Minibinder design against phosphinothricin N-acetyltransferase

A lysine at the end of a helix, close to a phenylalanine and a tryptophan, is the most distinctive residue of this site on phosphinothricin N-acetyltransferase. The starting 77-residue minibinder lies across that helix and pairs its first strand with a target strand. All complexes here are computer models, and all outcomes are predictions drawn from them, not measurements.

Target: MGKQLLEAIIKESEAKGFWTLTAGIFPENIPSLRLHQSVGFRKVGIRQRIGKLNGVWRDVILLERRSQIVGID

Starting binder: PPRPLAGAAFPLDDPSLAYLLYVEDGRYRAVEFDARTGTARDRRISRDELRRILRRSGPEHAILPEFASLAAADAAQ

Predicted starting complex, target first:
Amino acid sequence: MGKQLLEAIIKESEAKGFWTLTAGIFPENIPSLRLHQSVGFRKVGIRQRIGKLNGVWRDVILLERRSQIVGID
Amino acid sequence: PPRPLAGAAFPLDDPSLAYLLYVEDGRYRAVEFDARTGTARDRRISRDELRRILRRSGPEHAILPEFASLAAADAAQ
């Protein structure tokens, strides 16, 4: 997963008029957490054992990014 | 006019793909970004396909109820 892809998603989200972009990330995925936070996502909470990966229920960190150019009025 | 919410998903098993997920006119939609081809494709997806994208990205149960509520609100307009 690359910063270029995440920046493309952000650009498209704002072009479509969305003011909030959400993501759910497993706590163990430190590189992804760092990447999202570097482009303005903030941790808003942990949803306990709600994500499933390879048959195992895992916590999911919920992140949100609030656009600084859409929905500001 | 501004819209409140879209979701980002990154399949854990294919780092060349990413998705912008949203609701429009009571329907789920995805923009699929593919770094290998440099393309972005915006299309309607079923609820089952949304579940599969989120499952590959890990947050399936974290997001689905929110998107279902948004879809219902759009359809009632």

Each trial mutates the parent, the best binder so far, and is carried forward only if it ranks higher. Residues are the binder's unless marked as the target's.

Trial 1. R3→A/L5→F. Loop residue R3 hydrogen-bonds to the backbone of target K16 and rests on target F18, while L5, in strand 1, covers target T20 and T22. Predicted affinity is lower than the parent's. A3 only grazes target F18, F5 keeps just target T20, and A8 loses its backbone bond to target T22. Despite new contacts from P59 and E60, the strand pairing appears loosened.

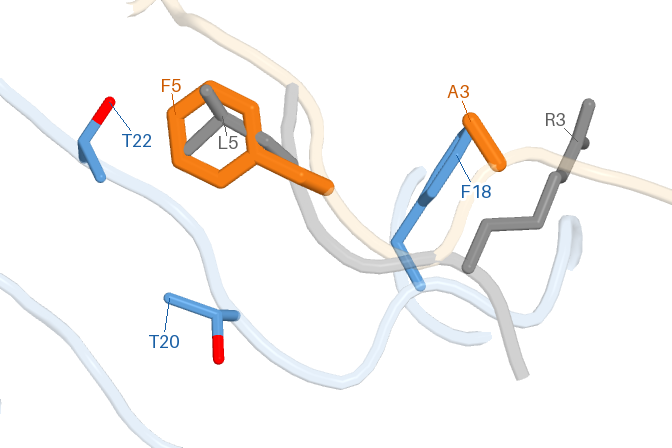
R3→A/L5→F near target F18, T20 and T22, with the old binder laid onto the new pose, old side chains gray, new ones orange and target residues blue. The close-ups each come from a single predicted structure, whose polar contacts are dashed; the discussion ignores those that don't recur across predictions.

Trial 2. P1→R/H61→F. P1 has no lasting target contact, and H61, in helix 2, lies against target I50 and W57. The predicted verdict is a gain, making this the parent. R1 brushes target K16 and G17, and F61 only brushes target I50. These faint contacts do not explain the improvement.

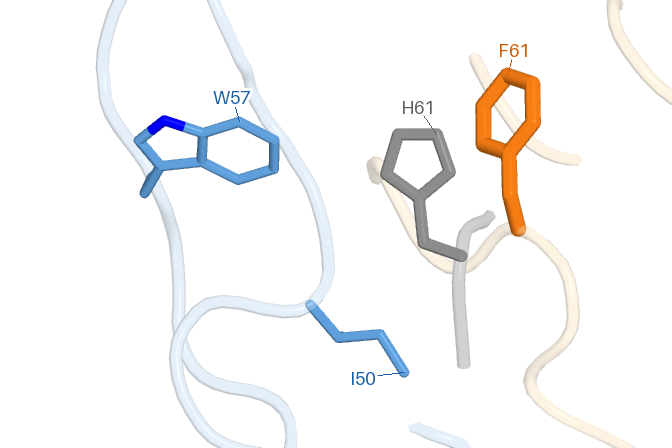
H61→F with target I50 and W57.

Trial 3. D42→W/L64→V. D42, in strand 4, forms a salt bridge with target K16, and L64, in helix 2, grazes target T22. The set is predicted to underperform the parent by far. W42 hardly reaches the lysine, V64 still grazes the threonine, and R3 loses its bonds to the backbone of target K16 and G17. Removing the lysine's charge partner is the likelier cause.

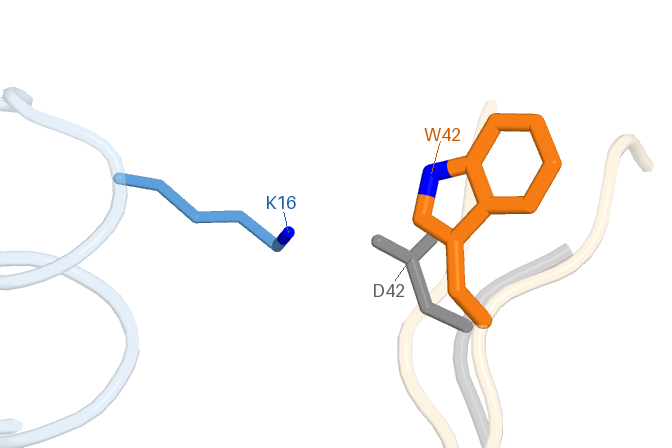
D42→W with target K16.

Trial 4. R1→L/L5→Y/A8→G/D42→G. R1 skims target K16 and G17, L5 covers target T20 and T22, and D42 makes the salt bridge. A8, in strand 1, touches target I9 and pairs with target T22. Modelled affinity is far below the parent's. Y5 keeps both threonines, but L1 and G42 touch nothing steadily, and G8 retains only its backbone bond. R3 and A62 also lose hydrogen bonds. Both glycines remove side-chain contacts, which plausibly contributes.

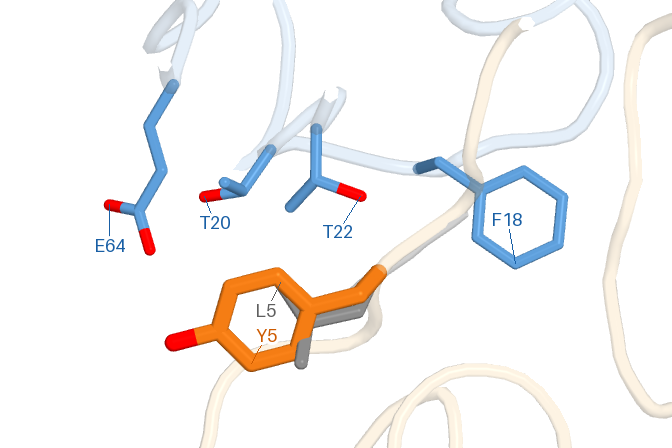
L5→Y with target F18, T20, T22 and E64.

Trial 5. P4→L/A6→G/F61→M/A62→S. P4 sits on target W19 and pairs with target T20. A6, in strand 1, touches target F18 and bonds to target T20 and T22. F61 grazes target I50, and the backbone of A62 bonds to target R47. The computed verdict is a large loss. The binder cannot be placed reliably. Replacing proline and alanine may leave the pairing segment too flexible.

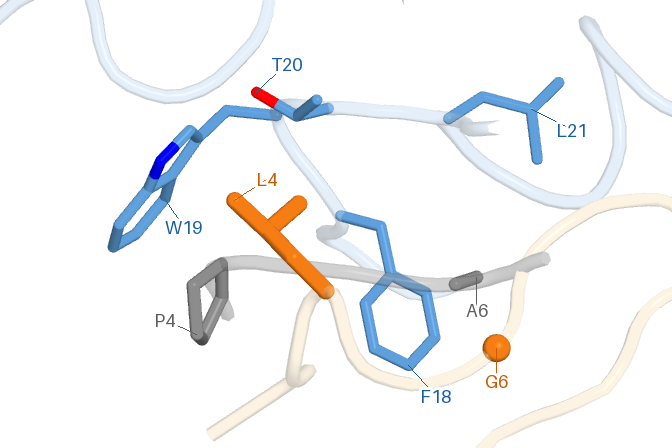
A6→G/P4→L near target F18, W19, T20 and L21, with the variant laid onto the earlier design's pose.

Trial 6. R3→Q/P59→H. R3 bonds to the backbone of target K16, G17 and W19 and rests on target F18. P59, at the start of helix 2, touches target F26. The pair is predicted to underperform the parent. H59 contacts target G24 and bonds to its backbone, but Q3 keeps only target F18. As in trial 1, losing the arginine's bonding may outweigh gains elsewhere.

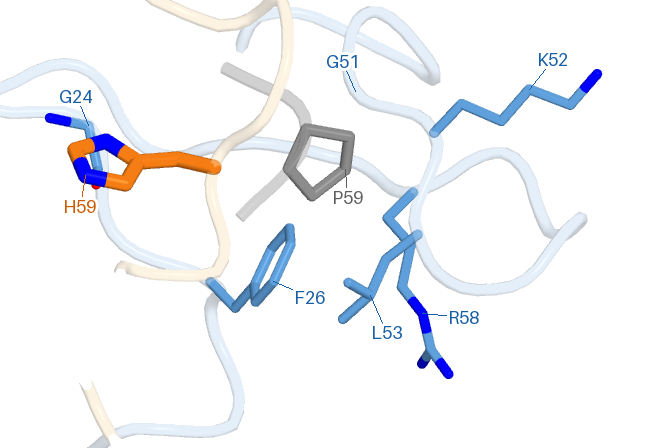
P59→H with target G24, F26, K52 and L53.

Trial 7. P15→L/Y22→V/I63→Y/L64→F. Y22, in strand 2, lies against target K16 and F18. The others touch lightly: loop residue P15 at target M1 and L5, I63 at target G24, R47 and L62, and L64 at target T22. Expected affinity is much lower than the parent's. No dependable pose emerges. Lost tyrosine packing or crowding by two new aromatics could be responsible.

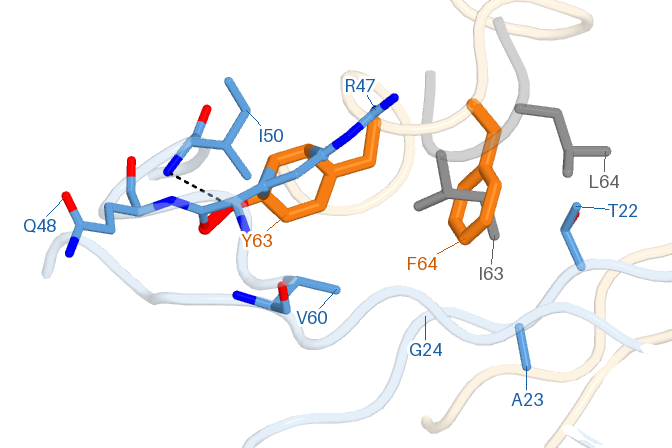
I63→Y/L64→F with target T22, G24, R47 and V60.

Trial 8. L5→I/P59→L. L5 covers target T20 and T22, and P59 touches target F26. The modelled verdict is a gain, and this becomes the parent. I5 keeps both threonines, while L59 settles on target G24 and V60. L12 gains target L53, F61 gains target W57, and G58 forms a backbone bond with target K52. Isoleucine suits a strand, and leucine may seat helix 2 better on this nonpolar patch, though their effects cannot be separated.

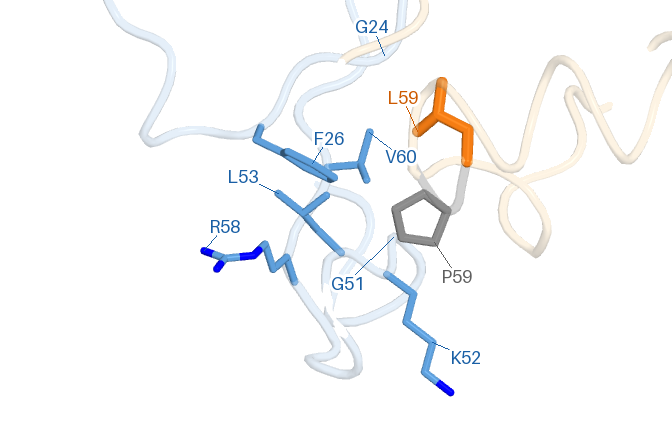
P59→L with target G24, F26, K52, L53 and V60.

Trial 9. L17→I/L20→Q/F33→W/S57→I. In strand 2, L17 grazes target L5, and L20 presses on target I9, E12 and S13. F33, in strand 3, covers target A8, I9 and E12, and S57, in helix 1, skims target F26. The set is predicted to fall far short of the parent. Its placement is uncertain. Added polarity and bulk against the target helix may spoil the fit.

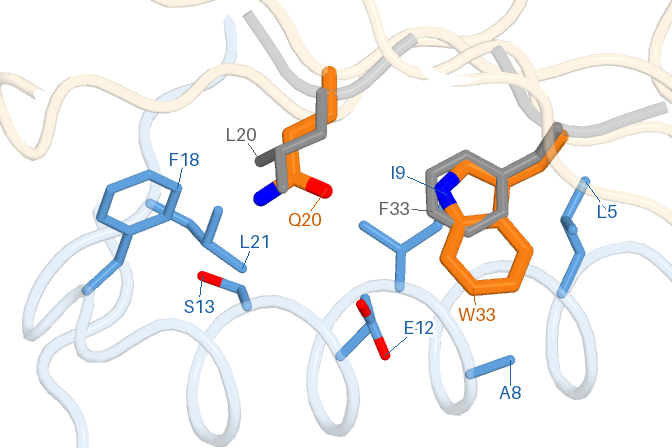
F33→W/L20→Q with target A8, I9, E12 and S13.

Trial 10. L17→I/L20→Q. This repeats half of the previous set, at the residues grazing target L5 and pressing on target I9, E12 and S13. Computed affinity is far lower than the parent's, so these two suffice for a large drop. I17 touches as lightly as before. Q20 contacts and hydrogen-bonds to target S13 but leaves target I9 and E12. V31 gains target K16, while A8 loses target I9 and A35 loses target L5. A polar bond seems a poor exchange for leucine's packing.

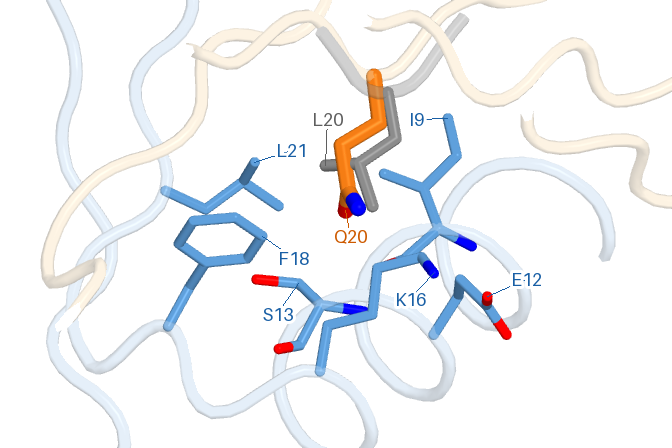
L20→Q with target I9, E12, S13 and K16.

Trial 11. P4→W/L17→V/Y22→D/F61→W. P4 sits on target W19, L17 grazes target L5, Y22 lies against target K16 and F18, and F61 meets target K52 and W57. The predicted verdict is a heavy loss. W4 stays paired and V17 changes little. D22 keeps only target F18 and forms no salt bridge. W61 merely skims target I50, G51 and K52, L12 loses its contacts, and G58 loses its backbone bond. Packing thins in two separate regions, and both probably matter.

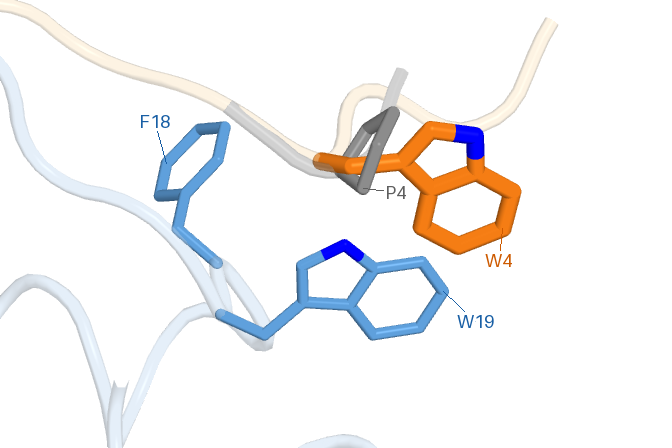
P4→W with target F18 and W19.

Trial 12. I5→V/G7→I/A62→M/D74→L. I5 covers target T20 and T22, and its strand neighbor G7 grazes target L21 and T22. A62 touches target I50 and bonds to target R47, while D74, further along helix 2, has no steady contact. The set is expected to underperform the parent. V5 loses target T22, and I7 and L74 add nothing. A8 gains target L21, and M62 gains target V60 but drops the bond to target R47. The extra packing apparently fails to repay the losses.

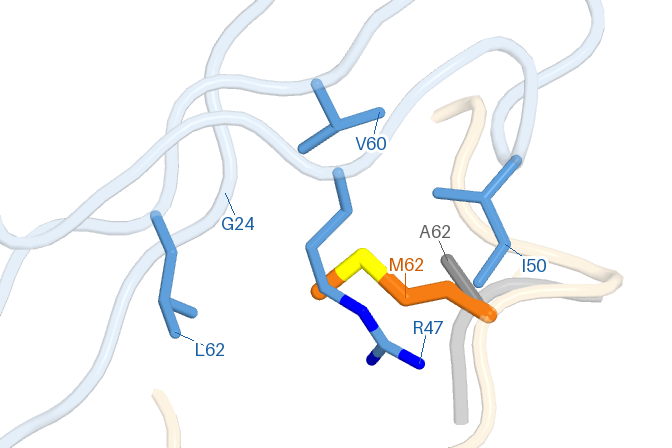
A62→M with target R47, I50 and V60.

Trial 13. G7→E/V31→I/D42→G/G58→N. G7 grazes target L21 and T22, V31 in strand 3 touches target E12, D42 makes the salt bridge, and loop residue G58 bonds to target K52. Predicted affinity is below the parent's. E7 adds nothing, I31 gains target K16, and A8 gains target L21. The salt bridge is gone, N58 trades the backbone bond for contact with target F26 and K52, and L12 leaves target F26 and L53. Either lost polar interaction could contribute.

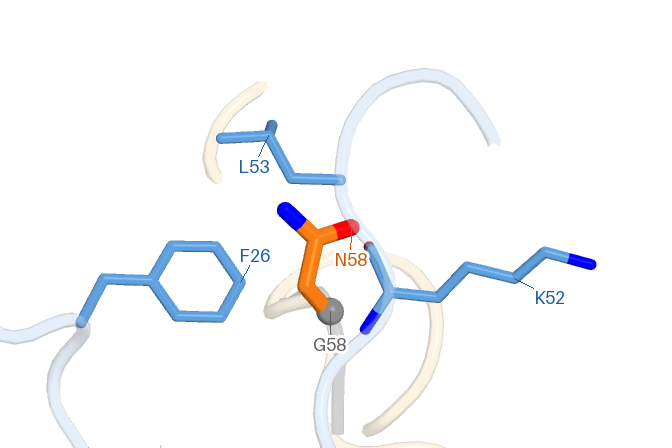
G58→N with target F26, K52 and L53.

Trial 14. A6→F/S57→V/G58→E/L64→K. A6 touches target F18 and pairs with target T20 and T22, and G58 bonds to target K52. S57 and L64 skim target F26 and T22, respectively. The computed verdict is a large loss. The model finds no trustworthy arrangement. Phenylalanine may not fit where alanine sits, but the other mutations could share the blame.

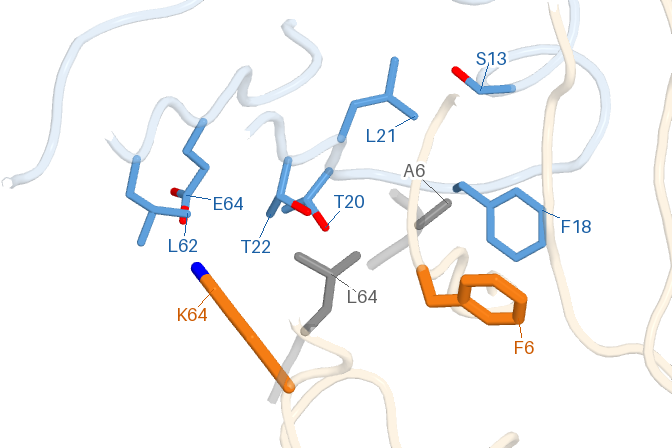
A6→F/L64→K with target F18, T20, T22 and E64.

Trial 15. S16→N/Y22→R. Loop residue S16 grazes target L5, and Y22 lies against target K16 and F18. The pair is predicted to underperform the parent. N16 behaves like the serine. R22 keeps both contacts but brings a positive charge close to the lysine, so repulsion is a likely cost.

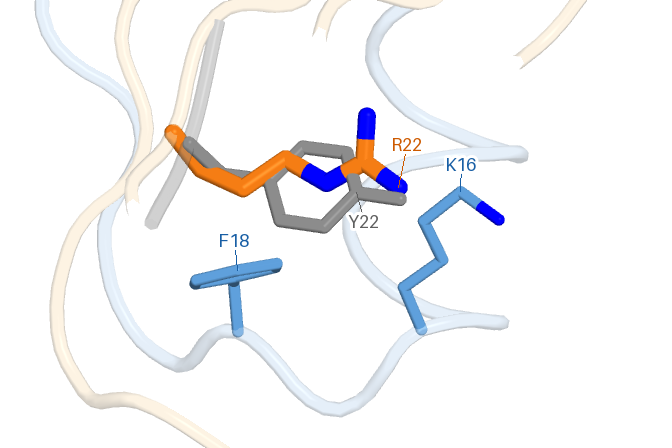
Y22→R with target K16 and F18.

Trial 16. V31→I/G58→S. V31 touches target E12, and G58 bonds to target K52. Modelled affinity is much lower than the parent's. The binder shifts, with I31 moving to target K16 and F18, and S58 touching target F26 without the backbone bond. F10, F33 and A40 gain contacts on the target helix, but P4 leaves target W19, A8 leaves target I9, and F10 leaves target H36. The loop may need glycine's flexibility, although trial 13 also carries V31→I, so the two positions remain entangled.

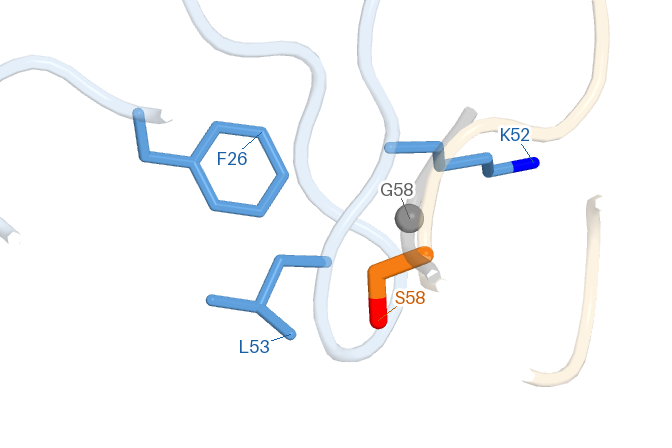
G58→S with target F26, K52 and L53.

Trial 17. F10→S/Y19→F/R44→E/E66→M. Loop residue F10 contacts target M1, L6, I9 and H36. Y19 in strand 2 grazes target I9, R44 in strand 4 has no steady contact, and E66 in helix 2 skims target T22. The predicted verdict is a gain, giving a new parent. S10 keeps only target M1, F19 and E44 add nothing, and M66 rests on target T22. A8, A18 and L20 gain target L21, M1 and K16, respectively, while A6 loses a bond to target T22. Removing the large ring may let the sheet settle closer, or methionine's packing may help.

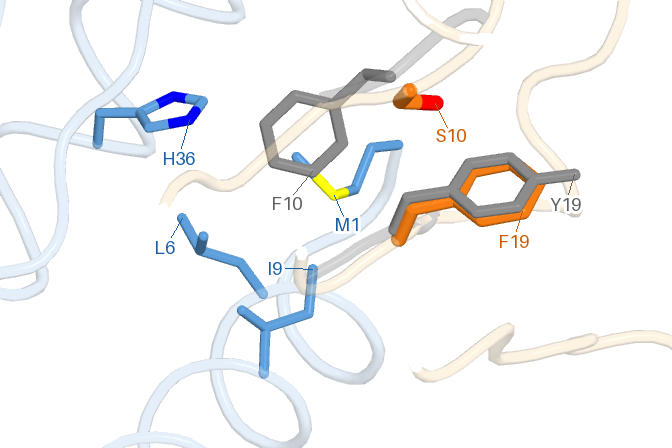
F10→S/Y19→F with target M1, L6, I9 and H36.

Trial 18. L12→R/F19→Y/F61→L/A62→V. Loop residue L12 covers target F26 and L53, F19 grazes target I9, and F61 meets target W57. A62 touches target I50 and bonds to target R47. The set is expected to underperform the parent. Y19 and L61 keep their contacts and V62 adds target V60, but R12 loses target F26 and G58 loses its backbone bond. Arginine probably suits this nonpolar patch less well than leucine.

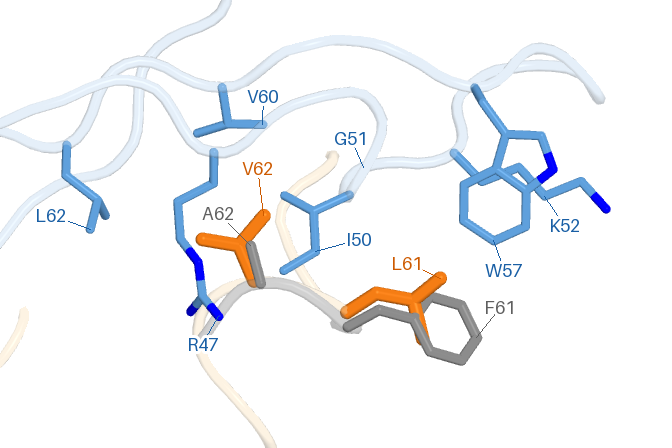
A62→V/F61→L with target R47, I50, W57 and V60.

Trial 19. P15→D/L20→S. P15 skims target M1 and L5, and L20 presses on target I9, E12, S13 and K16. Predicted affinity is far below the parent's. The binder has no reliable placement. Serine likely leaves a gap against the helix, consistent with the glutamine results, though P15→D may contribute.

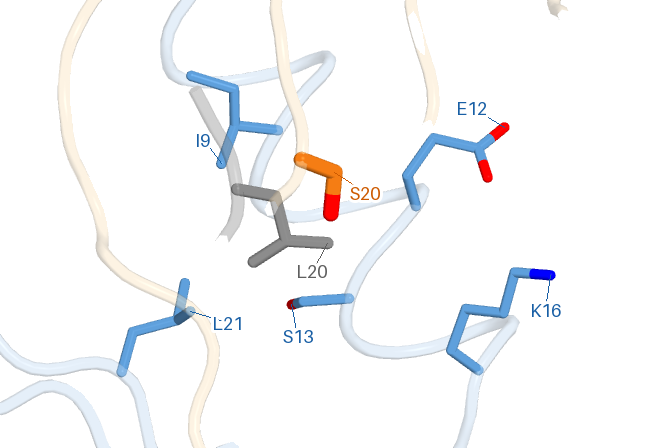
L20→S with target I9, E12, S13 and K16.

The best design is the trial 17 variant, carrying P1→R/L5→I/F10→S/Y19→F/R44→E/P59→L/H61→F/E66→M. It is predicted to bind far better than the start, with a confidently modelled interface.

Final binder: RPRPIAGAASPLDDPSLAFLLYVEDGRYRAVEFDARTGTARDREISRDELRRILRRSGLEFAILPMFASLAAADAAQ

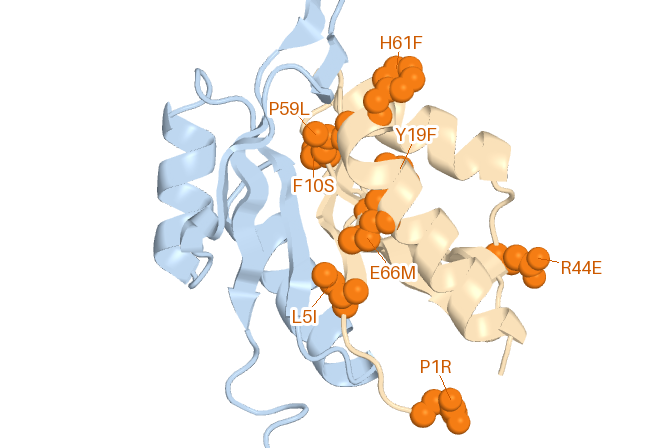
The final complex, with the target pale blue, the binder pale orange and side chains that differ from the start as orange spheres.

Every trial changes several residues, so preferences at single positions are inferences. Along target W19 to T22, the predictions favor intact backbone pairing, with proline at 4, isoleucine at 5 and alanine at 6 and 8, and methionine at 66 beside target T22. Against the target helix they favor leucine at 20 and retain V31 and F33, while the large ring at 10 is dispensable. Around target K16 they favor arginine at 3 for backbone bonding, tyrosine at 22 for packing and aspartate at 42 for the salt bridge. Across target F26 and R47 to V60, they favor leucine at 12 and 59, glycine at 58, phenylalanine at 61 and alanine at 62.

The modelled outcomes argue against polar residues at 20, charged residues at 12 or 22, and losing R3 or D42. They also disfavor aromatics at 5, glycine or bulk at 6, and any side chain that disrupts the backbone bond from 58 to target K52.